# Mutating a minibinder against a deaminase domain protein

The target is a CMP/dCMP-type deaminase domain-containing protein from an Armatimonadota bacterium.

Target sequence: MAIPHRTAPKAVAISLVAYLHVVSESRPSKYFGGLLITDARGQPVEFVHNSVDAPSGFLWSGSEVRRVAVQVLAHSLFDGCLKSPALLVAPQALGPPAYCSEELAPSIPFAQVLGAGESGQTELSWIGSPPAPSTATSALAEELRRRKLLIEPFTRIERALREVYPQLSTSE

Starting binder: MKYKDALERLARDNGVDASAPLADLAKINRLVVSVMVFLVENQDGSKTLYAELEYADGSSELLRFPDENGVFVLRRRR

Backbone model:
């Protein structure tokens, strides 16, 4: 029934989005990473996951350990990923964007989700310059916003990680 | 340096070859004052060893220990 368009709707529909999230248990310091690849409609295409035991206790700054843990998890997740996403999205809660910069970032646009404030509108903080309004990247980001896919996938990742790593299912 | 021995033993015990990166570090006349070790377990069961080294001069490096092509310095101090 629907008549396909070769230009804007089709280009956005075949674009892949990477969602990166990291969760941890309180103690010992174990961190779990998830990389969910979806299409522009939020349908899952690939899910990669890993875990890391990191130094814990009183000898190390917890924030510095977490910062490095996020970097190593992200790097290893991208190494294991078979798909080539056009956009990377991560929650602001992972920490400053440097955790996911330079050595991790393939040359693709990267944004942090700032969450839906009291206005209900989800905001993006782009690493580097925001994409120009007429670009495919900008169109993809707006499609994800329209479909309410800027936050929900992180909940999906957390749920998937709880399925894979039973120690997380009791930390709620 | 005792941290090198610890890293080498941990790598060996987990089937990771760390000999080349530790040999390269031995060429550098910088005193390591802190080491954080991360052993990532990937979903296929493979393991990847990372280490954050802090040097006495305040600089730091994040290393990934070997894959099929050896070791990489992923990040140097900015």
């Amino acid at each position: 029934m629907a008549i396909p368009h070769r230009t804007a709707p089709k280009a956005v529909a075949i674009s892949l989005v990477a969602y990166l999230h990291v969760v941890s248990e309180s103690r010992p310091s174990k961190y779990f990473g998830g990389l969910l690849i979806t299409d522009a409609r939020g349908q899952p295409v690939e899910f990669v996951h890993n875990s890391v035991d990191a130094p814990s206790g009183f000898l190390w700054s917890g924030s510095e350990v977490r910062r490095v843990a996020v970097q190593v998890l992200a790097h290893s997740l991208f190494d294991g990923c078979l798909k080539s996403p056009a956009l990377l999205v991560a929650p602001q809660a992972l920490g400053p964007p440097a955790y996911c910069s330079e050595e991790l970032a393939p040359s693709i646009p990267f944004a942090q989700v700032l969450g839906a404030g009291e206005s209900g509108q989800t905001e993006l903080s782009w690493i580097g310059s925001p994409p120009a309004p007429s670009t495919a990247t900008s169109a993809l980001a707006e499609e994800l916003r329209r479909r309410k896919l800027l936050i929900e996938p992180f909940t999906r990742i957390e749920r998937a990680l709880r399925e894979v790593y039973p120690q997380l299912s009791t930390s709620e | 340096m005792k941290y090198k021995d610890a890293l080498e033993r941990l790598a060996r015990d987990n089937g990771v070859d760390a000999s080349a990166p530790l040999a390269d570090l031995a060429k550098i006349n910088r005193l390591v004052v802190s080491v954080m070790v991360f052993l990532v377990e990937n979903q296929d069961g493979s393991k990847t060893l990372y280490a954050e080294l802090e040097y006495a001069d305040g600089s730091s490096e994040l290393l990934r220990f070997p894959d099929e092509n050896g070791v990489f310095v992923l990040r140097r101090r900015r």

All structures and binding outcomes here are computed predictions, not measurements.

## Ser34 to Tyr, Tyr50 to Ala, Leu74 to Asn

Problem: Judge this design against the starting binder: does predicted binding drop?

Solution: Yes, it drops. On binder strand 2, Tyr50 packs against target Val72 and His75 and hydrogen-bonds to the histidine, whereas the small alanine reaches only Val72. The binder's loop also loses His75 when Leu74 becomes Asn, and Tyr34 on strand 1 merely grazes the target. Uncovering His75 is a plausible cost. The starting binder remains the working design.

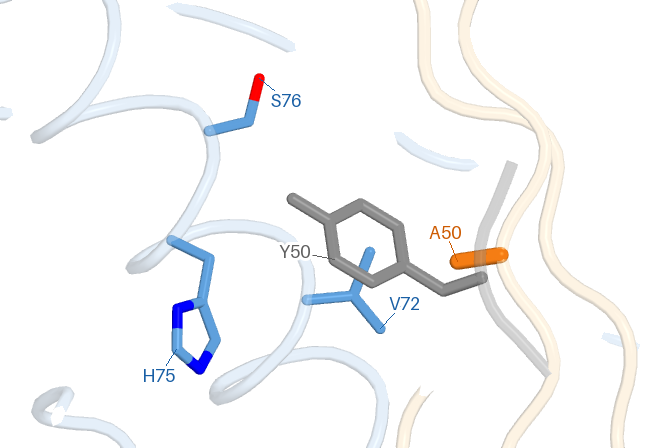
Binder Tyr50 to Ala, with the old side chain gray, the new one orange, and target Val72, His75 and Ser76 blue. Only one of the repeated predictions is pictured each time, with dashes for its possible hydrogen bonds; the text follows the consensus of the predictions, so the two can differ.

## Leu39 to Ile, Leu62 to Ile, Arg64 to Met

Problem: Is any binding benefit predicted from these mutations?

Solution: No appreciable benefit or harm is predicted. On binder strand 3, Met64 still lies against target His75 but, being neutral, loses the salt bridge to Asp79. Binder residue 62 shifts from target Val72 to Gln71, while binder residue 39 stays marginal. The salt bridge may be dispensable, or offset by packing gained elsewhere. These mutations are not kept.

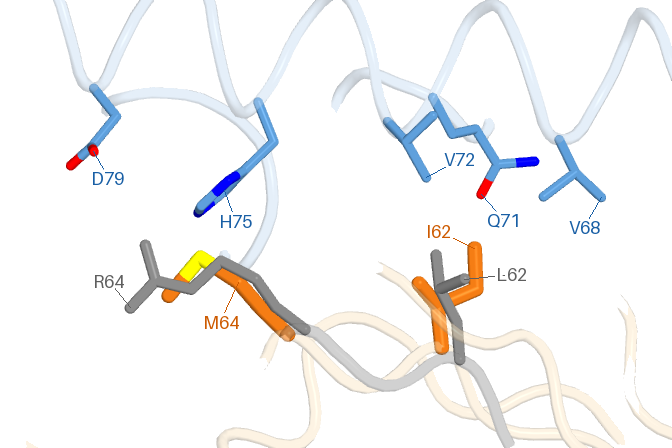
Binder Leu62 to Ile and Arg64 to Met, with target Gln71, Val72, His75 and Asp79.

## Asn14 to Glu, Leu25 to Val, Leu39 to Pro

Problem: Is predicted binding better, worse or the same, compared with the working design?

Solution: Better, though the mutated residues' own contacts do not explain it. Binder positions 14 (helix 1) and 25 (a loop) make no lasting contact, and Pro39 on strand 1 skims target Ser51 to Asp53 as leucine does. Elsewhere, binder Tyr50 gains target Ser76 and binder Leu62 gains target Val68 and Gln71, suggesting a subtle reseating. This becomes the working design.

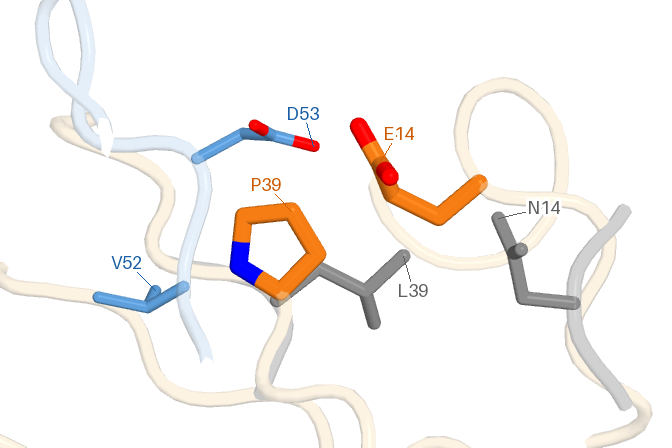
Binder Leu39 to Pro and Asn14 to Glu, with target Val52 and Asp53.

## Phe38 to His, Pro39 to Met, Leu62 to Phe, Arg75 to Lys

Problem: Does modelled binding fall with these mutations?

Solution: Yes, steeply, and the binder has no reliable placement. In the working design, Phe38 on strand 1 sits among target Val52, Ala54, Pro55, Val68, Ala69 and Val72. Polar histidine probably suits this hydrophobic patch poorly, though the other mutations may contribute.

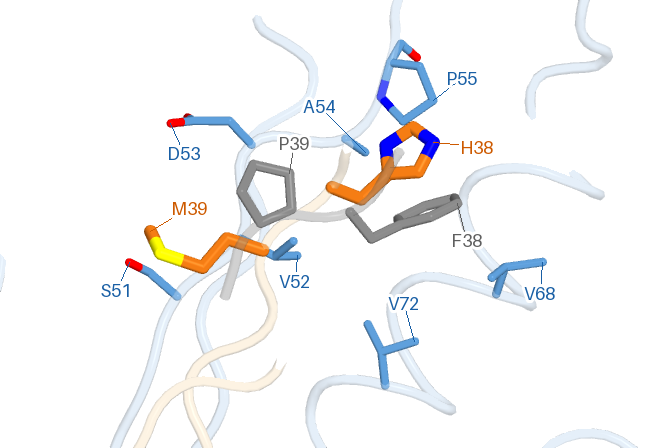
Binder Phe38 to His and Pro39 to Met, overlaid on the earlier pose, with target Val52, Pro55 and Val68.

## Ala20 to Gly, Glu41 to Gln, Leu74 to Tyr

Problem: Does this design bring any predicted binding benefit?

Solution: None, it is a predicted liability. In the binder's loop, Tyr74 loses leucine's packing against target His75. Nearby, binder Phe72 also leaves that histidine, and binder Arg75 loses its hydrogen bond to target Gln71. The loop is the likeliest cause, since binder Gln41 keeps its backbone bond and position 20, in helix 2, lies outside the interface.

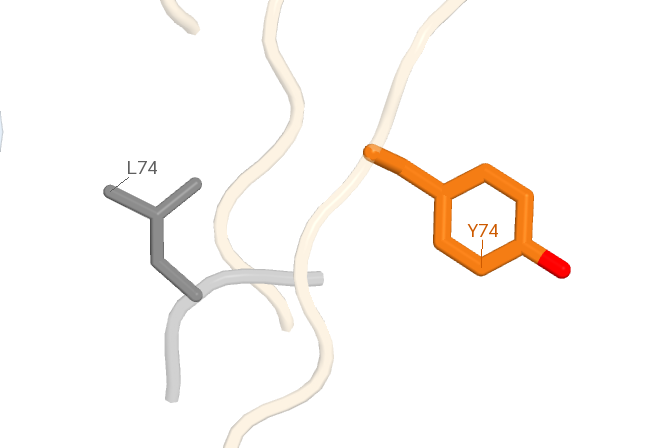
Binder Leu74 to Tyr, with the old binder overlaid on the new pose.

## Gln43 to Phe, Tyr50 to His, Leu62 to Met, Arg75 to Glu

Problem: Is this design expected to bind better, worse or the same?

Solution: Far worse, with no dependable complex predicted. In the working design, loop residue Gln43 rests on target Val48 and His49 and hydrogen-bonds to the latter's backbone. Phenylalanine's side chain cannot make that bond. The hydrogen bonds from binder Tyr50 and Arg75 are also at risk, so the blame may be shared.

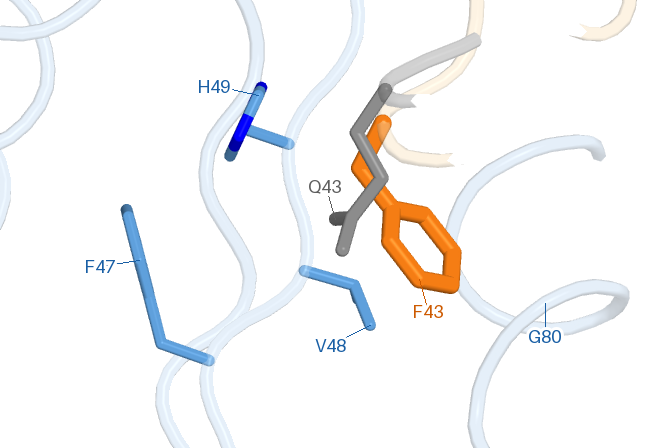
Binder Gln43 to Phe, with target Phe47, Val48 and His49.

## Phe38 to Arg, Glu41 to Tyr, Arg77 to Lys

Problem: Judge this design: does predicted binding drop?

Solution: Yes, sharply, leaving its position on the target uncertain. Arginine at binder position 38 would bury a charge among the target's valines and alanines. That seems costlier than the loop swap at binder position 77, which preserves its charge.

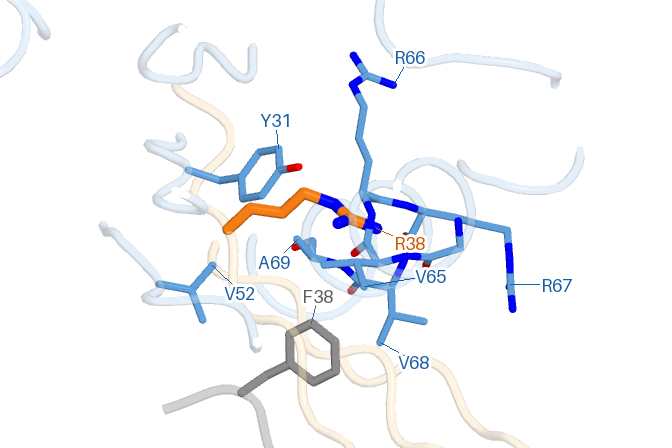
Binder Phe38 to Arg, overlaid on the earlier pose, with target Val52, Val65, Val68 and Ala69.

## Phe38 to Pro, Asn42 to Gln, Gln43 to Phe

Problem: Is there any computed binding benefit here?

Solution: None. The predicted penalty is large, and no trustworthy pose emerges. Proline removes binder Phe38's aromatic ring and may distort strand 1. Lengthening binder Asn42, at the strand's end, could also upset its hydrogen bond to target Ser76.

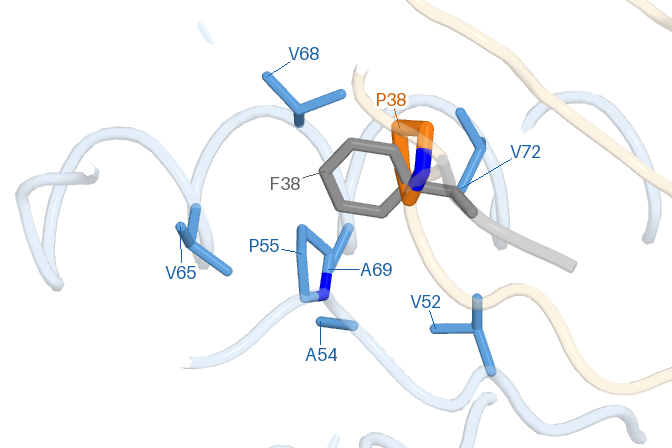
Binder Phe38 to Pro, overlaid on the earlier pose, with target Val52, Pro55 and Val72.

## Pro39 to Leu, Glu41 to Ile, Leu74 to Phe

Problem: Does predicted binding come out better, worse or the same?

Solution: Far worse. Strand pairing survives: binder Leu39 gains a backbone hydrogen bond to target Asp53, and binder Ile41 keeps the one to target Ser51. However, binder Phe74 leaves target His75 and only brushes Glu103 and Leu104, while binder Tyr50 and Leu62 give up their recently gained packing. These losses apparently outweigh the added bonding.

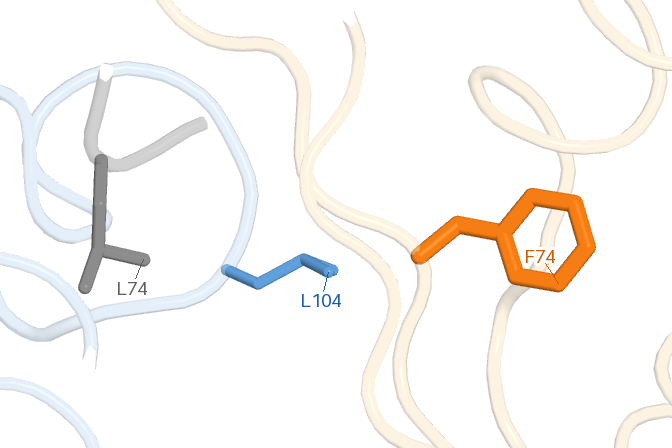
Binder Leu74 to Phe, with target Leu104 and the old binder overlaid on the new pose.

## Val40 to Leu, Tyr50 to Lys, Arg77 to Lys

Problem: Does modelled binding weaken in this design?

Solution: Yes, greatly, and its contacts cannot be read reliably. In the working design, Val40 on strand 1 fits against target Asn50, Val52 and Val72, where leucine may be too long. Lysine at binder position 50 also replaces a flat packing surface with a flexible, charged chain.

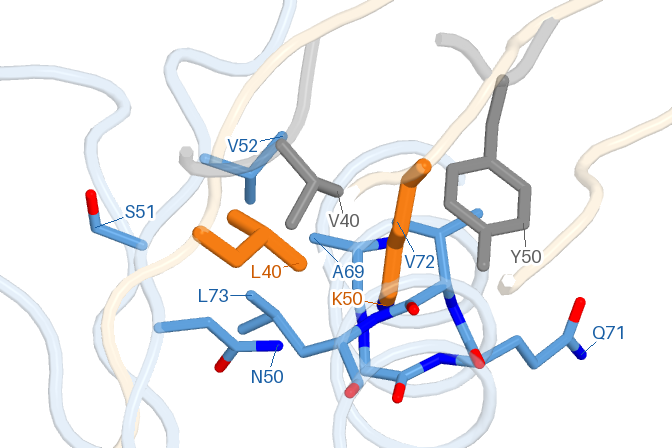
Binder Val40 to Leu and Tyr50 to Lys, overlaid on the earlier pose, with target Asn50, Val52 and Val72.

## Phe38 to Arg, Gln43 to Phe, Arg75 to Asn, Arg77 to Tyr

Problem: Do these mutations offer any predicted binding benefit?

Solution: None. They are a severe predicted liability, with no convincing pose. The chemistry looks reversed: binder Arg38 offers charge to a hydrophobic patch, while binder Phe43 offers a nonpolar ring where glutamine bonds to the target's backbone.

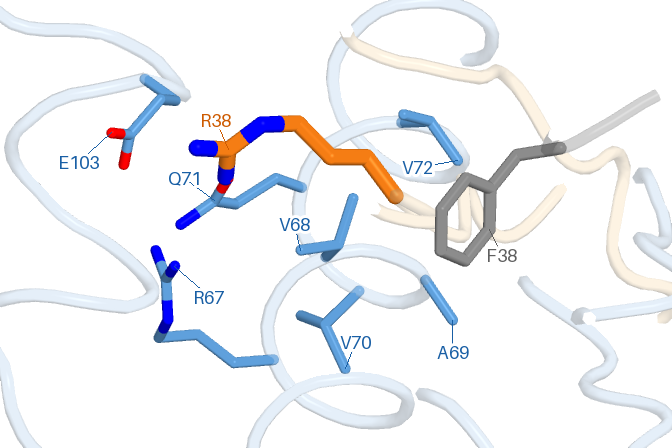
Binder Phe38 to Arg, overlaid on the earlier pose, with target Val68, Ala69 and Val72.

## Phe38 to Tyr, Val40 to Leu, Leu62 to Trp

Problem: Against the working design, is computed binding better, worse or the same?

Solution: Far worse, and the binder cannot be placed with confidence. The original binder residues all touch target Val72, and each replacement is larger, so crowding is a reasonable inference. Tyrosine also brings a hydroxyl into nonpolar surroundings.

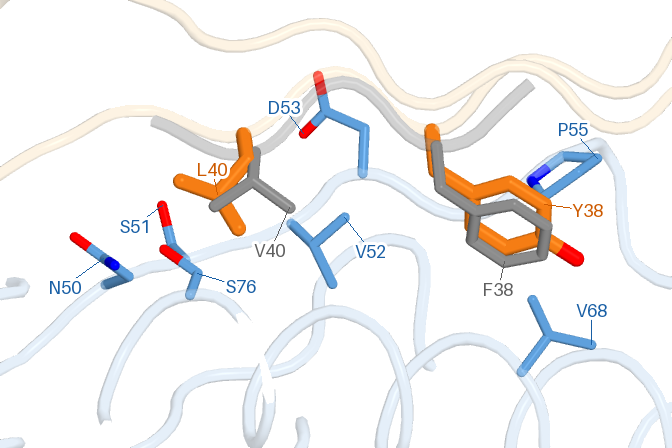
Binder Phe38 to Tyr and Val40 to Leu, with target Asn50, Val52, Pro55 and Val68.

## Phe38 to Gln, Pro39 to Glu, Glu41 to Trp, Arg77 to His

Problem: Judge these mutations: does predicted binding fall?

Solution: Yes, a long way, leaving the complex uncertain. Glutamine at binder position 38 is neutral but polar, and probably cannot replace phenylalanine's hydrophobic packing. The accompanying mutations prevent a firm attribution.

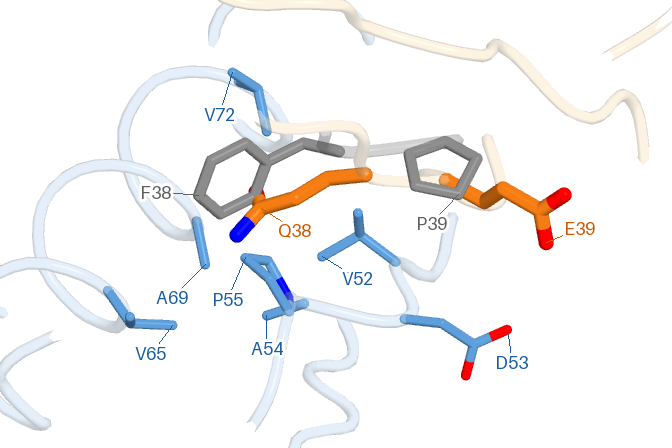
Binder Phe38 to Gln and Pro39 to Glu, overlaid on the earlier pose, with target Val52, Asp53 and Pro55.

## Glu41 to Arg, Gln43 to Glu, Leu74 to Lys

Problem: Is any binding benefit expected from this design?

Solution: None. The predicted loss is large, with no reliable pose. Unlike glutamine, binder Glu43 has no side-chain donor for the backbone of target His49. Binder Lys74 also puts charge where leucine covers target His75. Either could contribute.

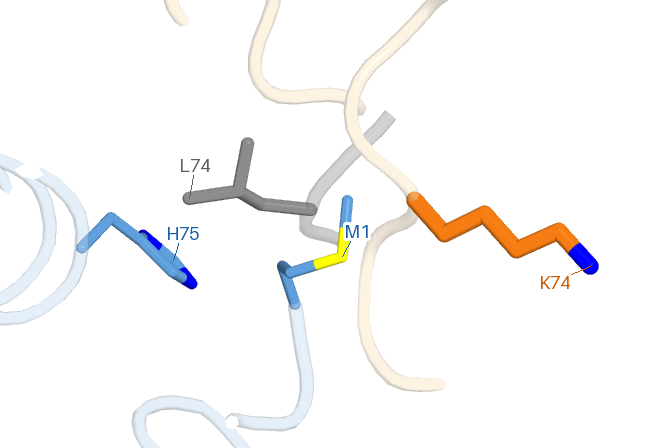
Binder Leu74 to Lys, with target Met1 and His75.

## Phe38 to Glu, Glu41 to Leu, Glu52 to Ser

Problem: Is modelled binding better, worse or unchanged?

Solution: Far worse, without a credible placement. Serine on strand 2 removes binder Glu52's negative charge from beside target Glu64. Any relief is probably overwhelmed by the cost of pushing a carboxylate, binder Glu38, into the hydrophobic patch.

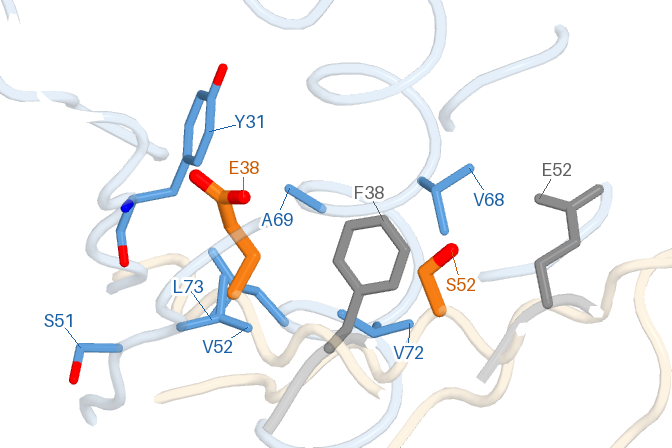
Binder Phe38 to Glu and Glu52 to Ser, overlaid on the earlier pose, with target Val52, Val68 and Val72.

## Val35 to Asn, Tyr50 to Ile, Leu62 to Ser

Problem: Does predicted binding decline with these mutations?

Solution: Yes, heavily, and the pose is unresolved. In the working design, Tyr50 and Leu62 cover the target helix from Val68 to Ser76. Isoleucine lacks tyrosine's hydroxyl and serine offers little hydrophobic surface, so that cover probably suffers. Binder Val35 only grazes target Trp60, but asparagine there could destabilize strand 1.

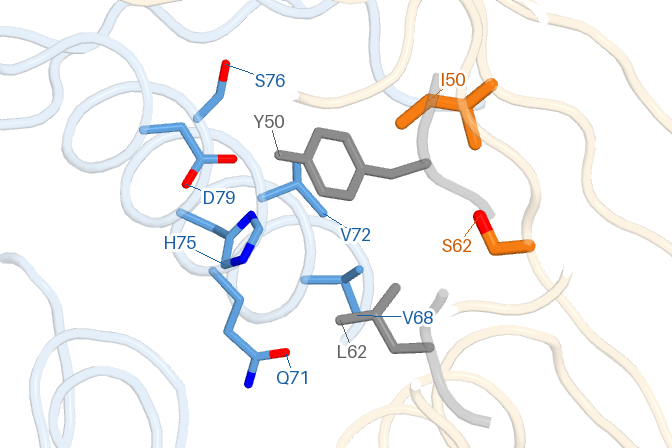
Binder Tyr50 to Ile and Leu62 to Ser, overlaid on the earlier pose, with target Val68, Val72, His75 and Ser76.

## Leu31 to Glu, Glu41 to Gln, Glu52 to Tyr, Arg64 to Asn

Problem: Is there any predicted binding benefit from these mutations?

Solution: Yes, a predicted benefit, and this becomes the working design. Binder Tyr52 replaces a like-charge encounter with target Glu64 with packing on Val68 and a hydrogen bond to Arg67. It is the likeliest contributor, though no design isolates it. Binder Gln41 keeps its backbone bond, and Glu31, in a binder loop, makes no lasting contact.

Binder Asn64 gives up the salt bridge to target Asp79, again suggesting it is dispensable. Among other shifts, binder Pro39 gains a backbone bond to target Asp53, while binder Asn42 loses its bond to target Ser76.

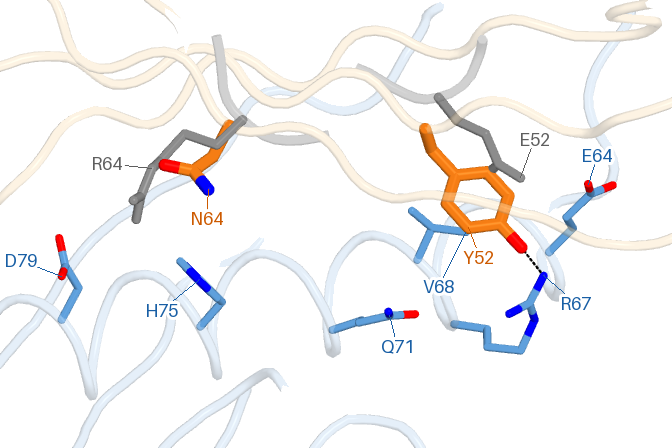
Binder Glu52 to Tyr and Arg64 to Asn, with target Glu64, Arg67, Val68 and Asp79.

## What this target wants from a binder

The last design is the best overall, with a confidently modelled interface and far better predicted binding than the start. It carries Asn14 to Glu, Leu25 to Val, Leu31 to Glu, Leu39 to Pro, Glu41 to Gln, Glu52 to Tyr and Arg64 to Asn.

Final binder: MKYKDALERLARDEGVDASAPLADVAKINREVVSVMVFPVQNQDGSKTLYAYLEYADGSSELLNFPDENGVFVLRRRR

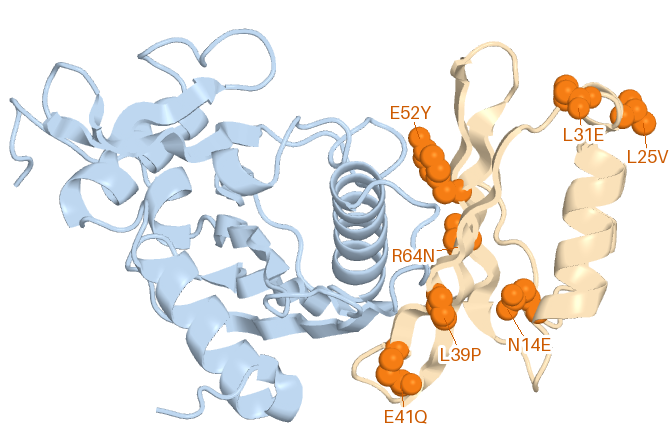
The final complex, with the target pale blue, the binder pale orange and the mutated side chains as orange spheres.

The predictions favor backbone pairing between binder residues 39, 41 and 43 and target Asp53, Ser51 and His49. Along this stretch they favor phenylalanine at 38 in the hydrophobic patch, compact valine at 40 and hydrogen-bonding glutamine at 43. Nearby, binder Met36 covers target Pro55 and Trp60.

Against the target helix, they favor side chains that both pack and hydrogen-bond: binder Tyr50 at target His75 and Ser76, and binder Tyr52 at target Arg67 and Val68. A medium aliphatic residue suits binder position 62, while position 64 appears not to need a charge.

The predictions disfavor designs with polar residues, charges or proline at binder position 38, extra bulk around target Val72, or replacements for binder Gln43 or Tyr50. Designs replacing binder Leu74 also fare worse, although it makes no steady contact in the final complex. Because every design combines mutations, these preferences for single positions remain inferences.